A tyrosine on a helix of the ATP-binding domain of the human RNA helicase DDX5 marked this site, alongside a nonpolar stretch of leucines and prolines. A 64-residue minibinder lay across both, using its first and third helices.

Target sequence: WPVALSGLDMVGVAQTGSGKTLSYLLPAIVHINHQPFLERGDGPICLVLAPTRELAQQVQQVAAEYCRACRLKSTCIYGGAPKGPQIRDLERGVEICIATPGRLIDFLECGKTNLRRTTYLVLDEADRMLDMGFEPQIRKIVDQIRPDRQTLMWSATWPKEVRQLAEDFLKDYIHI

Starting binder: SHHLPDFNEAIEALTKVVLEIFGRGEIFIDEDERILEKIYENTQPRYKDQIKEMIKLIIKRFKQ

Computed backbone of the complex, before any changes:
Amino acid sequence: WPVALSGLDMVGVAQTGSGKTLSYLLPAIVHINHQPFLERGDGPICLVLAPTRELAQQVQQVAAEYCRACRLKSTCIYGGAPKGPQIRDLERGVEICIATPGRLIDFLECGKTNLRRTTYLVLDEADRMLDMGFEPQIRKIVDQIRPDRQTLMWSATWPKEVRQLAEDFLKDYIHI
Amino acid sequence: SHHLPDFNEAIEALTKVVLEIFGRGEIFIDEDERILEKIYENTQPRYKDQIKEMIKLIIKRFKQ
């Protein structure tokens, strides 16, 4: 049985841009379907952190297609674009939020969303997020997520900094 | 109760197929297509359109 469906934390080491998005997105949908429906004011059940707006948008493109088929909603939160449409999506309620760290922190601090319902966390391209200096932002975000979550990490490389991040955020994880 | 798979059971079955394809290095084989067709055939009629759409997306992604 694939680890992502087991509910266990995992680390996958794979090339970025390999198209592995579906490998964590479909298990997220399965996870969400076992959770209570969103109520007004709830934040997302699944959070995907990505290093760039381009990757976040690519992930959202895939998510939107599958979510439409599954009666779920997803949105993409990133800098360099107007906040209004992103805020409206979050206010309507989404089960899946794909975000770059900086814009998400802005929305959390302004109260436009919350991570109280987040039980499935993905750190996509973790080595790249660290290279871009996002470690403090990632830690600030993860501190707002309940520790009894499933956390998945994808990274092209496995340097000391990425290993430390995994040890800090994942519990008894499976390394693939 | 008489059971054809409900929506969530069908989604879980589709997910298993996809994860097995990833485990083989993204190689789509004839058995995958047969399993996908069986999932569609076994799905409750009211969900077949949604499941068919997901299957089309999966085939488009992997069958090259």

All structures and binding changes here came from computational prediction, and none was measured.

For the T15L+M54R mutant, the predicted result was a large loss of binding relative to the starting design. Binder Thr15, on helix 1, had rested against target Leu5, Leu26, Pro27 and Val30, and Met54, on helix 3, against target Tyr66, Ala69 and Cys70. The mutant could not be placed reliably. Crowding at 15 or a buried charge at 54 could each have been responsible.

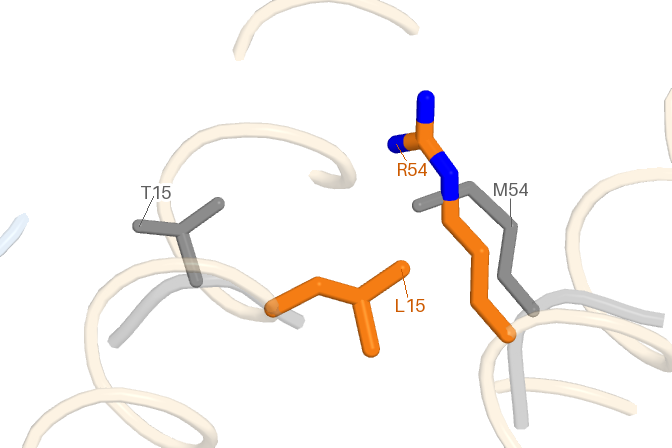
T15L+M54R, with the old binder overlaid on the new pose, old side chains gray and new ones orange; target residues, otherwise blue, are too distant to draw. Here and below, any dashes link polar atoms that lie close in one sampled model; the description keeps to bonds found in a majority of the models.

K16A+L19I+D49E left predicted binding essentially unchanged. On helix 1, position 16 traded target Trp1 for Pro2, while Ile19 kept target Pro2 and Ser23 but gave up Leu5 and Pro27. Binder position 49 stayed outside the interface. New contacts earlier in helix 1 may have offset the losses.

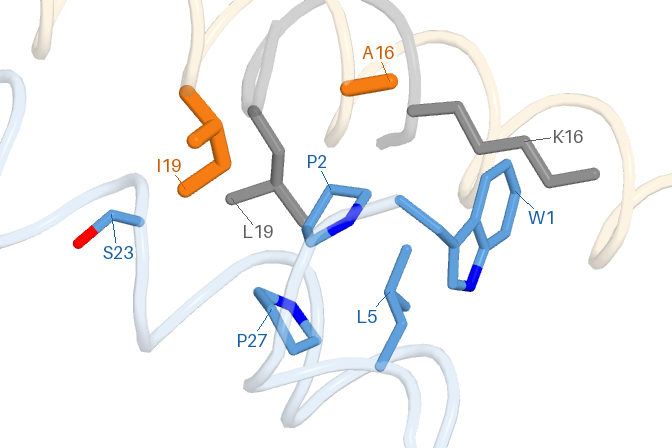
L19I and K16A with target Trp1, Pro2, Leu5, Ser23 and Pro27.

F7L+K38E+M54L was favorable for modelled binding and became the parent sequence. Binder Leu54 covered target Tyr66, Ala69 and Cys70 as methionine had. Position 7 lost its contact with target Cys70, and position 38, on helix 2, had none to lose. The less flexible leucine may have suited the patch, but the contacts did not explain the gain, and no single mutation could be credited.

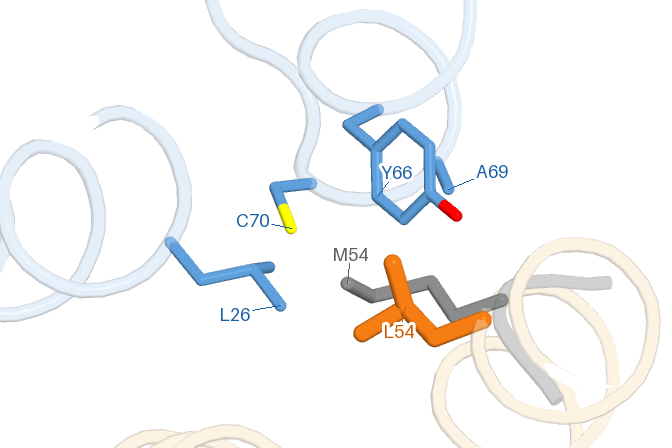
M54L with target Leu26, Tyr66, Ala69 and Cys70.

The F22M mutant was predicted to perform on a par with the parent sequence, and was set aside. Near the end of helix 1, methionine kept the ring's contacts with target Lys20 and Ser23 and exchanged Leu22 for Gly19. An aromatic ring was apparently dispensable there.

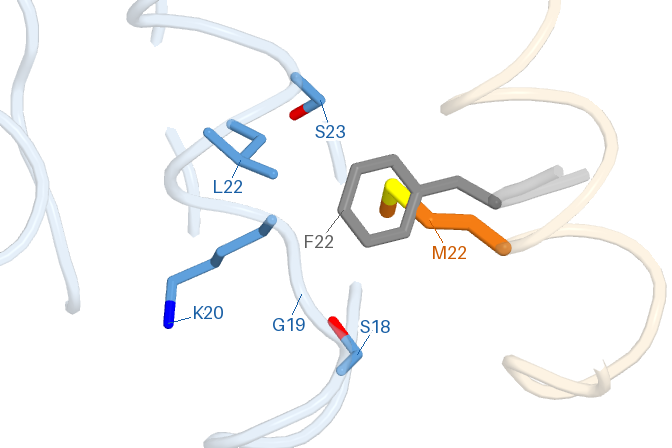
F22M with target Gly19, Lys20, Leu22 and Ser23.

For Q50W, the computed result was a large loss against the parent sequence. Binder Gln50, on helix 3, had hydrogen-bonded to the backbone of target Ala69, whereas tryptophan leaned on target Cys70 and Arg71. Binder Asn8 also lost its hydrogen bond to target Asn33 as the binder's N-terminus made new contacts. The bulky ring probably both removed a polar anchor and shifted the binder.

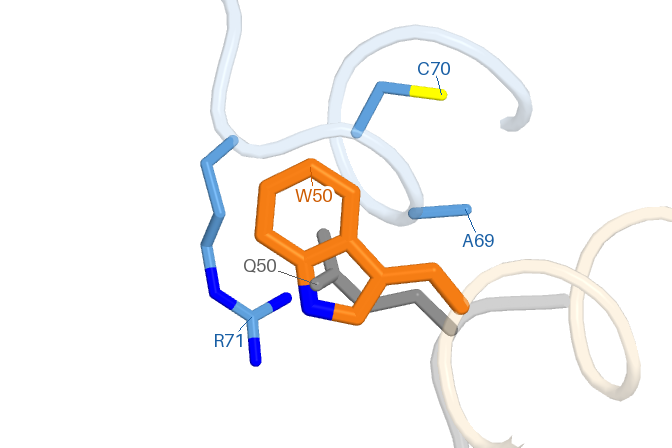
Q50W with target Ala69, Cys70 and Arg71.

E12Q+T15A weakened predicted binding. On helix 1, Gln12 retained target Val30 and added Trp1, but Ala15 no longer reached target Pro27. Binder Arg61 also lost its hydrogen bond to the backbone of target Gly19. Alanine may have underfilled the threonine's space, although the lost charge at 12 could also have mattered.

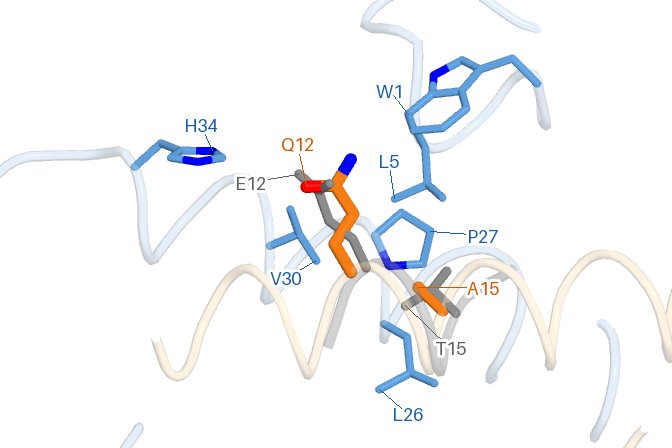
T15A and E12Q with target Trp1, Leu5, Leu26, Pro27 and Val30.

E12Y+F22Q+K60H was unfavorable for computed binding. Binder Gln22 hydrogen-bonded to the backbone of target Gly19 but gave up packing against target Leu22 and Ser23. Binder position 12 moved from target Val30 to Trp1 and Leu5, and position 60 lost a glancing contact with target Glu65. Since methionine had been tolerated at 22, reduced nonpolar character there was a plausible, though unisolated, cause.

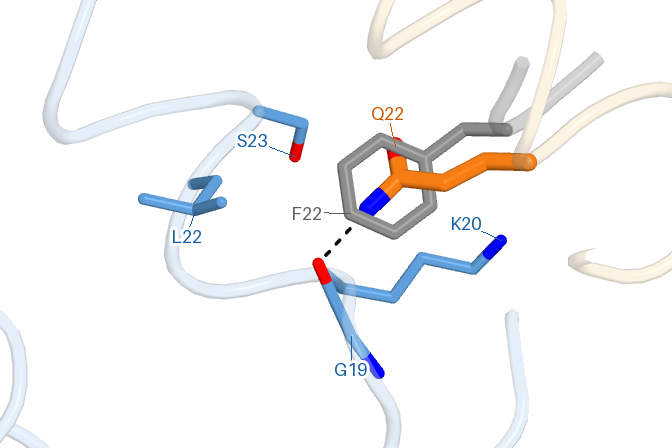
F22Q with target Gly19, Lys20, Leu22 and Ser23.

The N8A+T15Y+L57H mutant was predicted to perform far worse than the parent sequence, and no dependable binding mode emerged. Alanine could not replace binder Asn8's hydrogen bonds to target Val30, Asn33 and His34. Histidine put a polar ring where binder Leu57 had met target Glu65 and Tyr66. Tyrosine was probably too large for position 15, echoing the earlier leucine, though neither was tested alone.

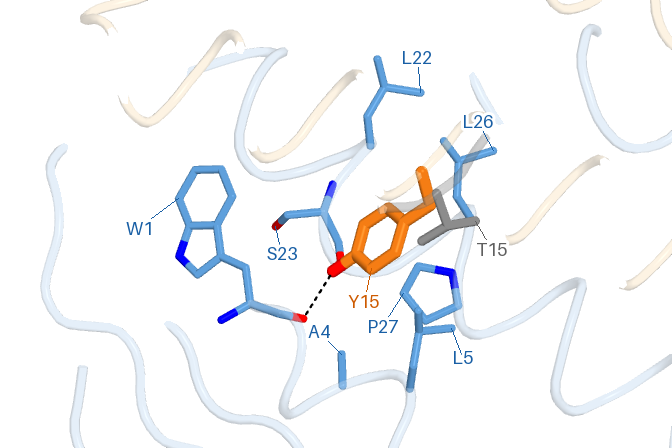
T15Y with target Leu5, Leu26, Pro27 and their neighbors.

For L54I+R61L, the modelled result was a steep drop in binding. Binder Ile54 still touched target Tyr66, Ala69 and Cys70. Late in helix 3, Leu61 replaced arginine's hydrogen bond to target Gly19 with packing against target Ser18 and Leu22, and binder Phe22 and Phe62 both lost that leucine. Either the missing polar contact or isoleucine's branching, which helices accommodate less readily, may have been costly.

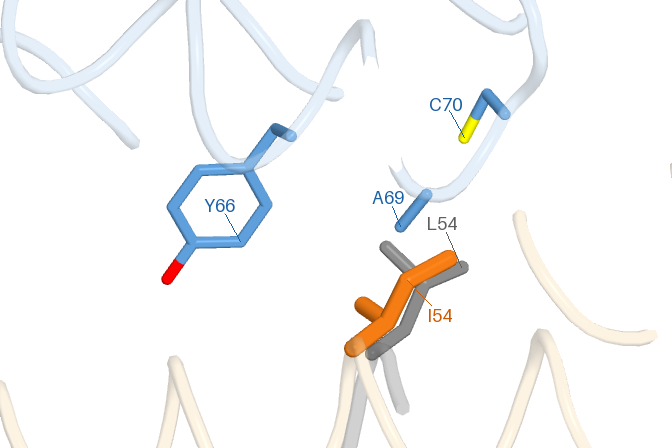
L54I with target Tyr66, Ala69 and Cys70.

E26Q+L54D greatly weakened predicted binding, leaving the binder's placement uncertain. Its loop residue Glu26 had only grazed target Gly19 and Lys20, whereas its Leu54 had sat against the target's Tyr66 patch. Aspartate was therefore the likelier culprit, since burying a short, charged side chain sacrifices both hydration and packing.

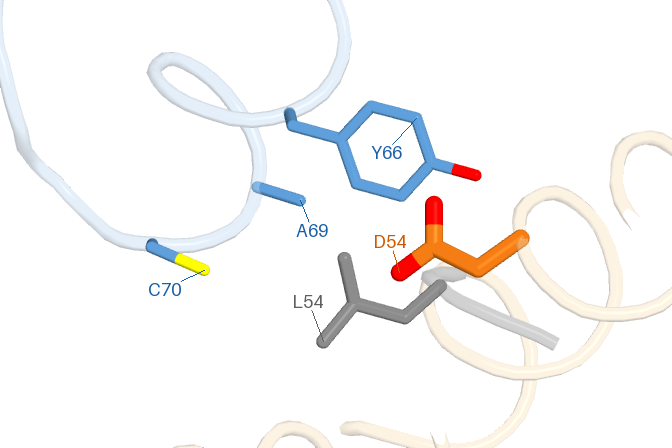
L54D with target Tyr66, Ala69 and Cys70.

L19I+F22M was favorable for predicted binding and was carried forward. Binder position 19 switched from target Trp1 to Pro2 while keeping Ser23, and Met22 again lay against target Gly19, Lys20 and Ser23. Binder Thr15 gained target Pro2 but lost Leu26. Both mutations had appeared in neutral mutants, so these residues, one helical turn apart, may have fitted best together, although the parent sequence had changed since L19I was first tried.

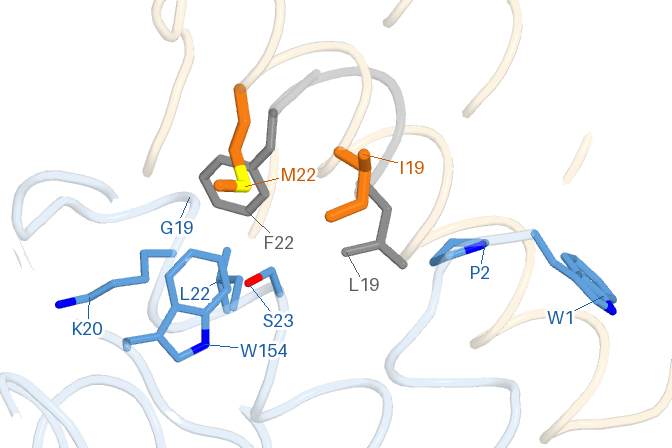
F22M and L19I with target Trp1, Pro2, Gly19, Lys20 and Ser23.

The H3E+N8E+L54F mutant was computed to bind far worse than the parent sequence, with no convincing complex. Binder His3 had made no lasting contact, but Asn8 had hydrogen-bonded to target Asn33 and His34. Glutamate lacks asparagine's hydrogen-bond donor, and phenylalanine may have overfilled the space beside target Tyr66. These effects could not be separated.

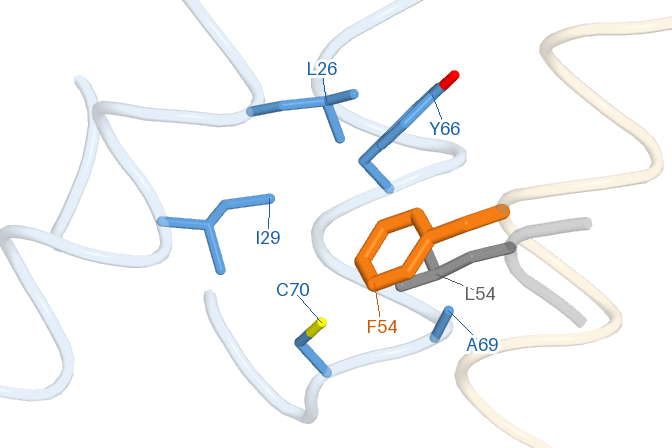
L54F with target Leu26, Ile29, Tyr66, Ala69 and Cys70.

For R61E, the predicted result was a slight gain, and the mutation was kept. Like arginine, binder Glu61 hydrogen-bonded to target Ser18, but it lost the contact with target Leu22 and the salt bridge to Glu65. That bridge was apparently expendable, though the contacts offered no clear reason for an improvement.

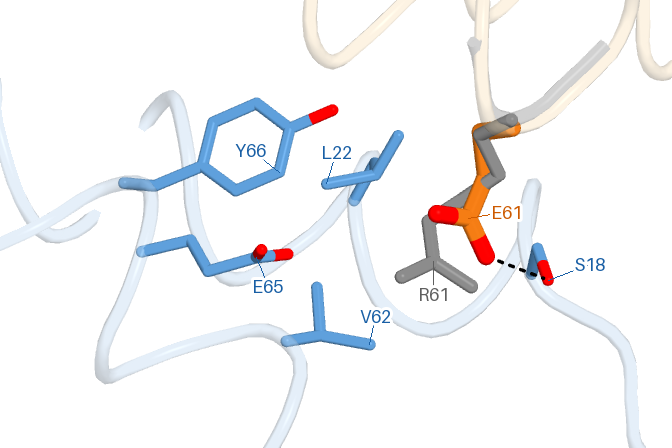
R61E with target Ser18, Leu22, Glu65 and Tyr66.

M22L+E26G+I27N weakened modelled binding. Binder Leu22 reached only target Gly19, losing Lys20 and Ser23. In the binder's loop, glycine removed Glu26's hydrogen bonds to the backbone of target Ser18 and Gly19, while position 27 remained out of contact. Backbone amides are good partners for a carboxylate, so both that loss and the reduced packing may have contributed.

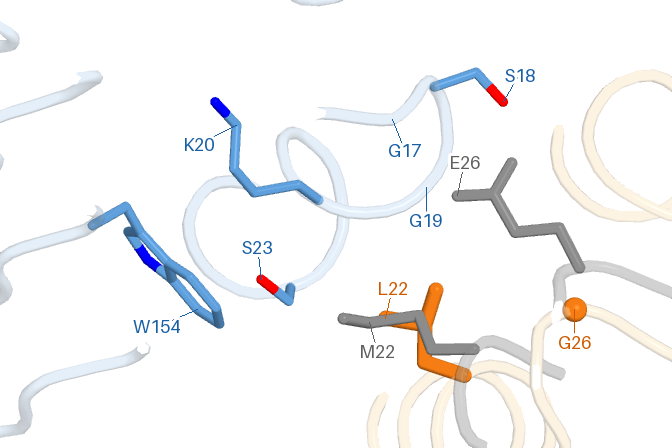
M22L and E26G with target Ser18, Gly19, Lys20 and Ser23.

The best design carried F7L+L19I+F22M+K38E+M54L+R61E and was predicted to bind far better than the starting design, with a confidently modelled interface.

Final binder: SHHLPDLNEAIEALTKVVIEIMGRGEIFIDEDERILEEIYENTQPRYKDQIKELIKLIIKEFKQ

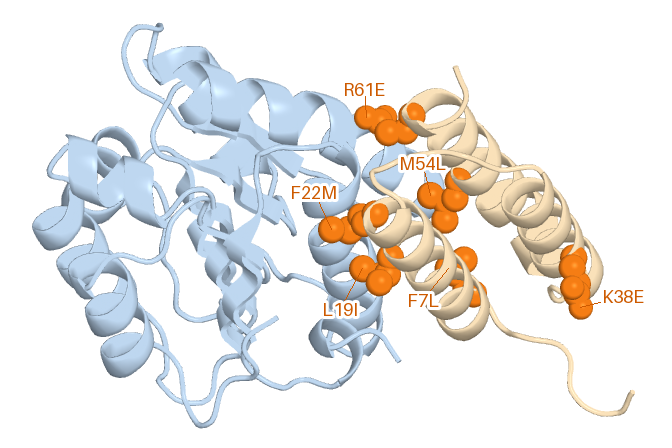
The final complex, with the target pale blue, the binder pale orange and side chains that differ from the start as orange spheres.

Overall, the predictions favored a closely fitted, mostly nonpolar center. On binder helix 1, that meant compact Thr15 against target Pro2, Leu5 and Pro27, followed by Ile19 paired with flexible Met22 around target Ser23. On helix 3, it meant leucines at 54 and 57 against target Tyr66.

At the edges they favored hydrogen-bonding side chains: binder Asn8 to target Asn33, binder Gln50 to the backbone of target Ala69, and binder Glu26 and Glu61 around target Ser18. They disfavored tryptophan at 50. On the less direct evidence of combined mutations, they also argued against resizing 15, placing charge or an aromatic ring at 54, making 22 polar, and stripping away the peripheral hydrogen bonds.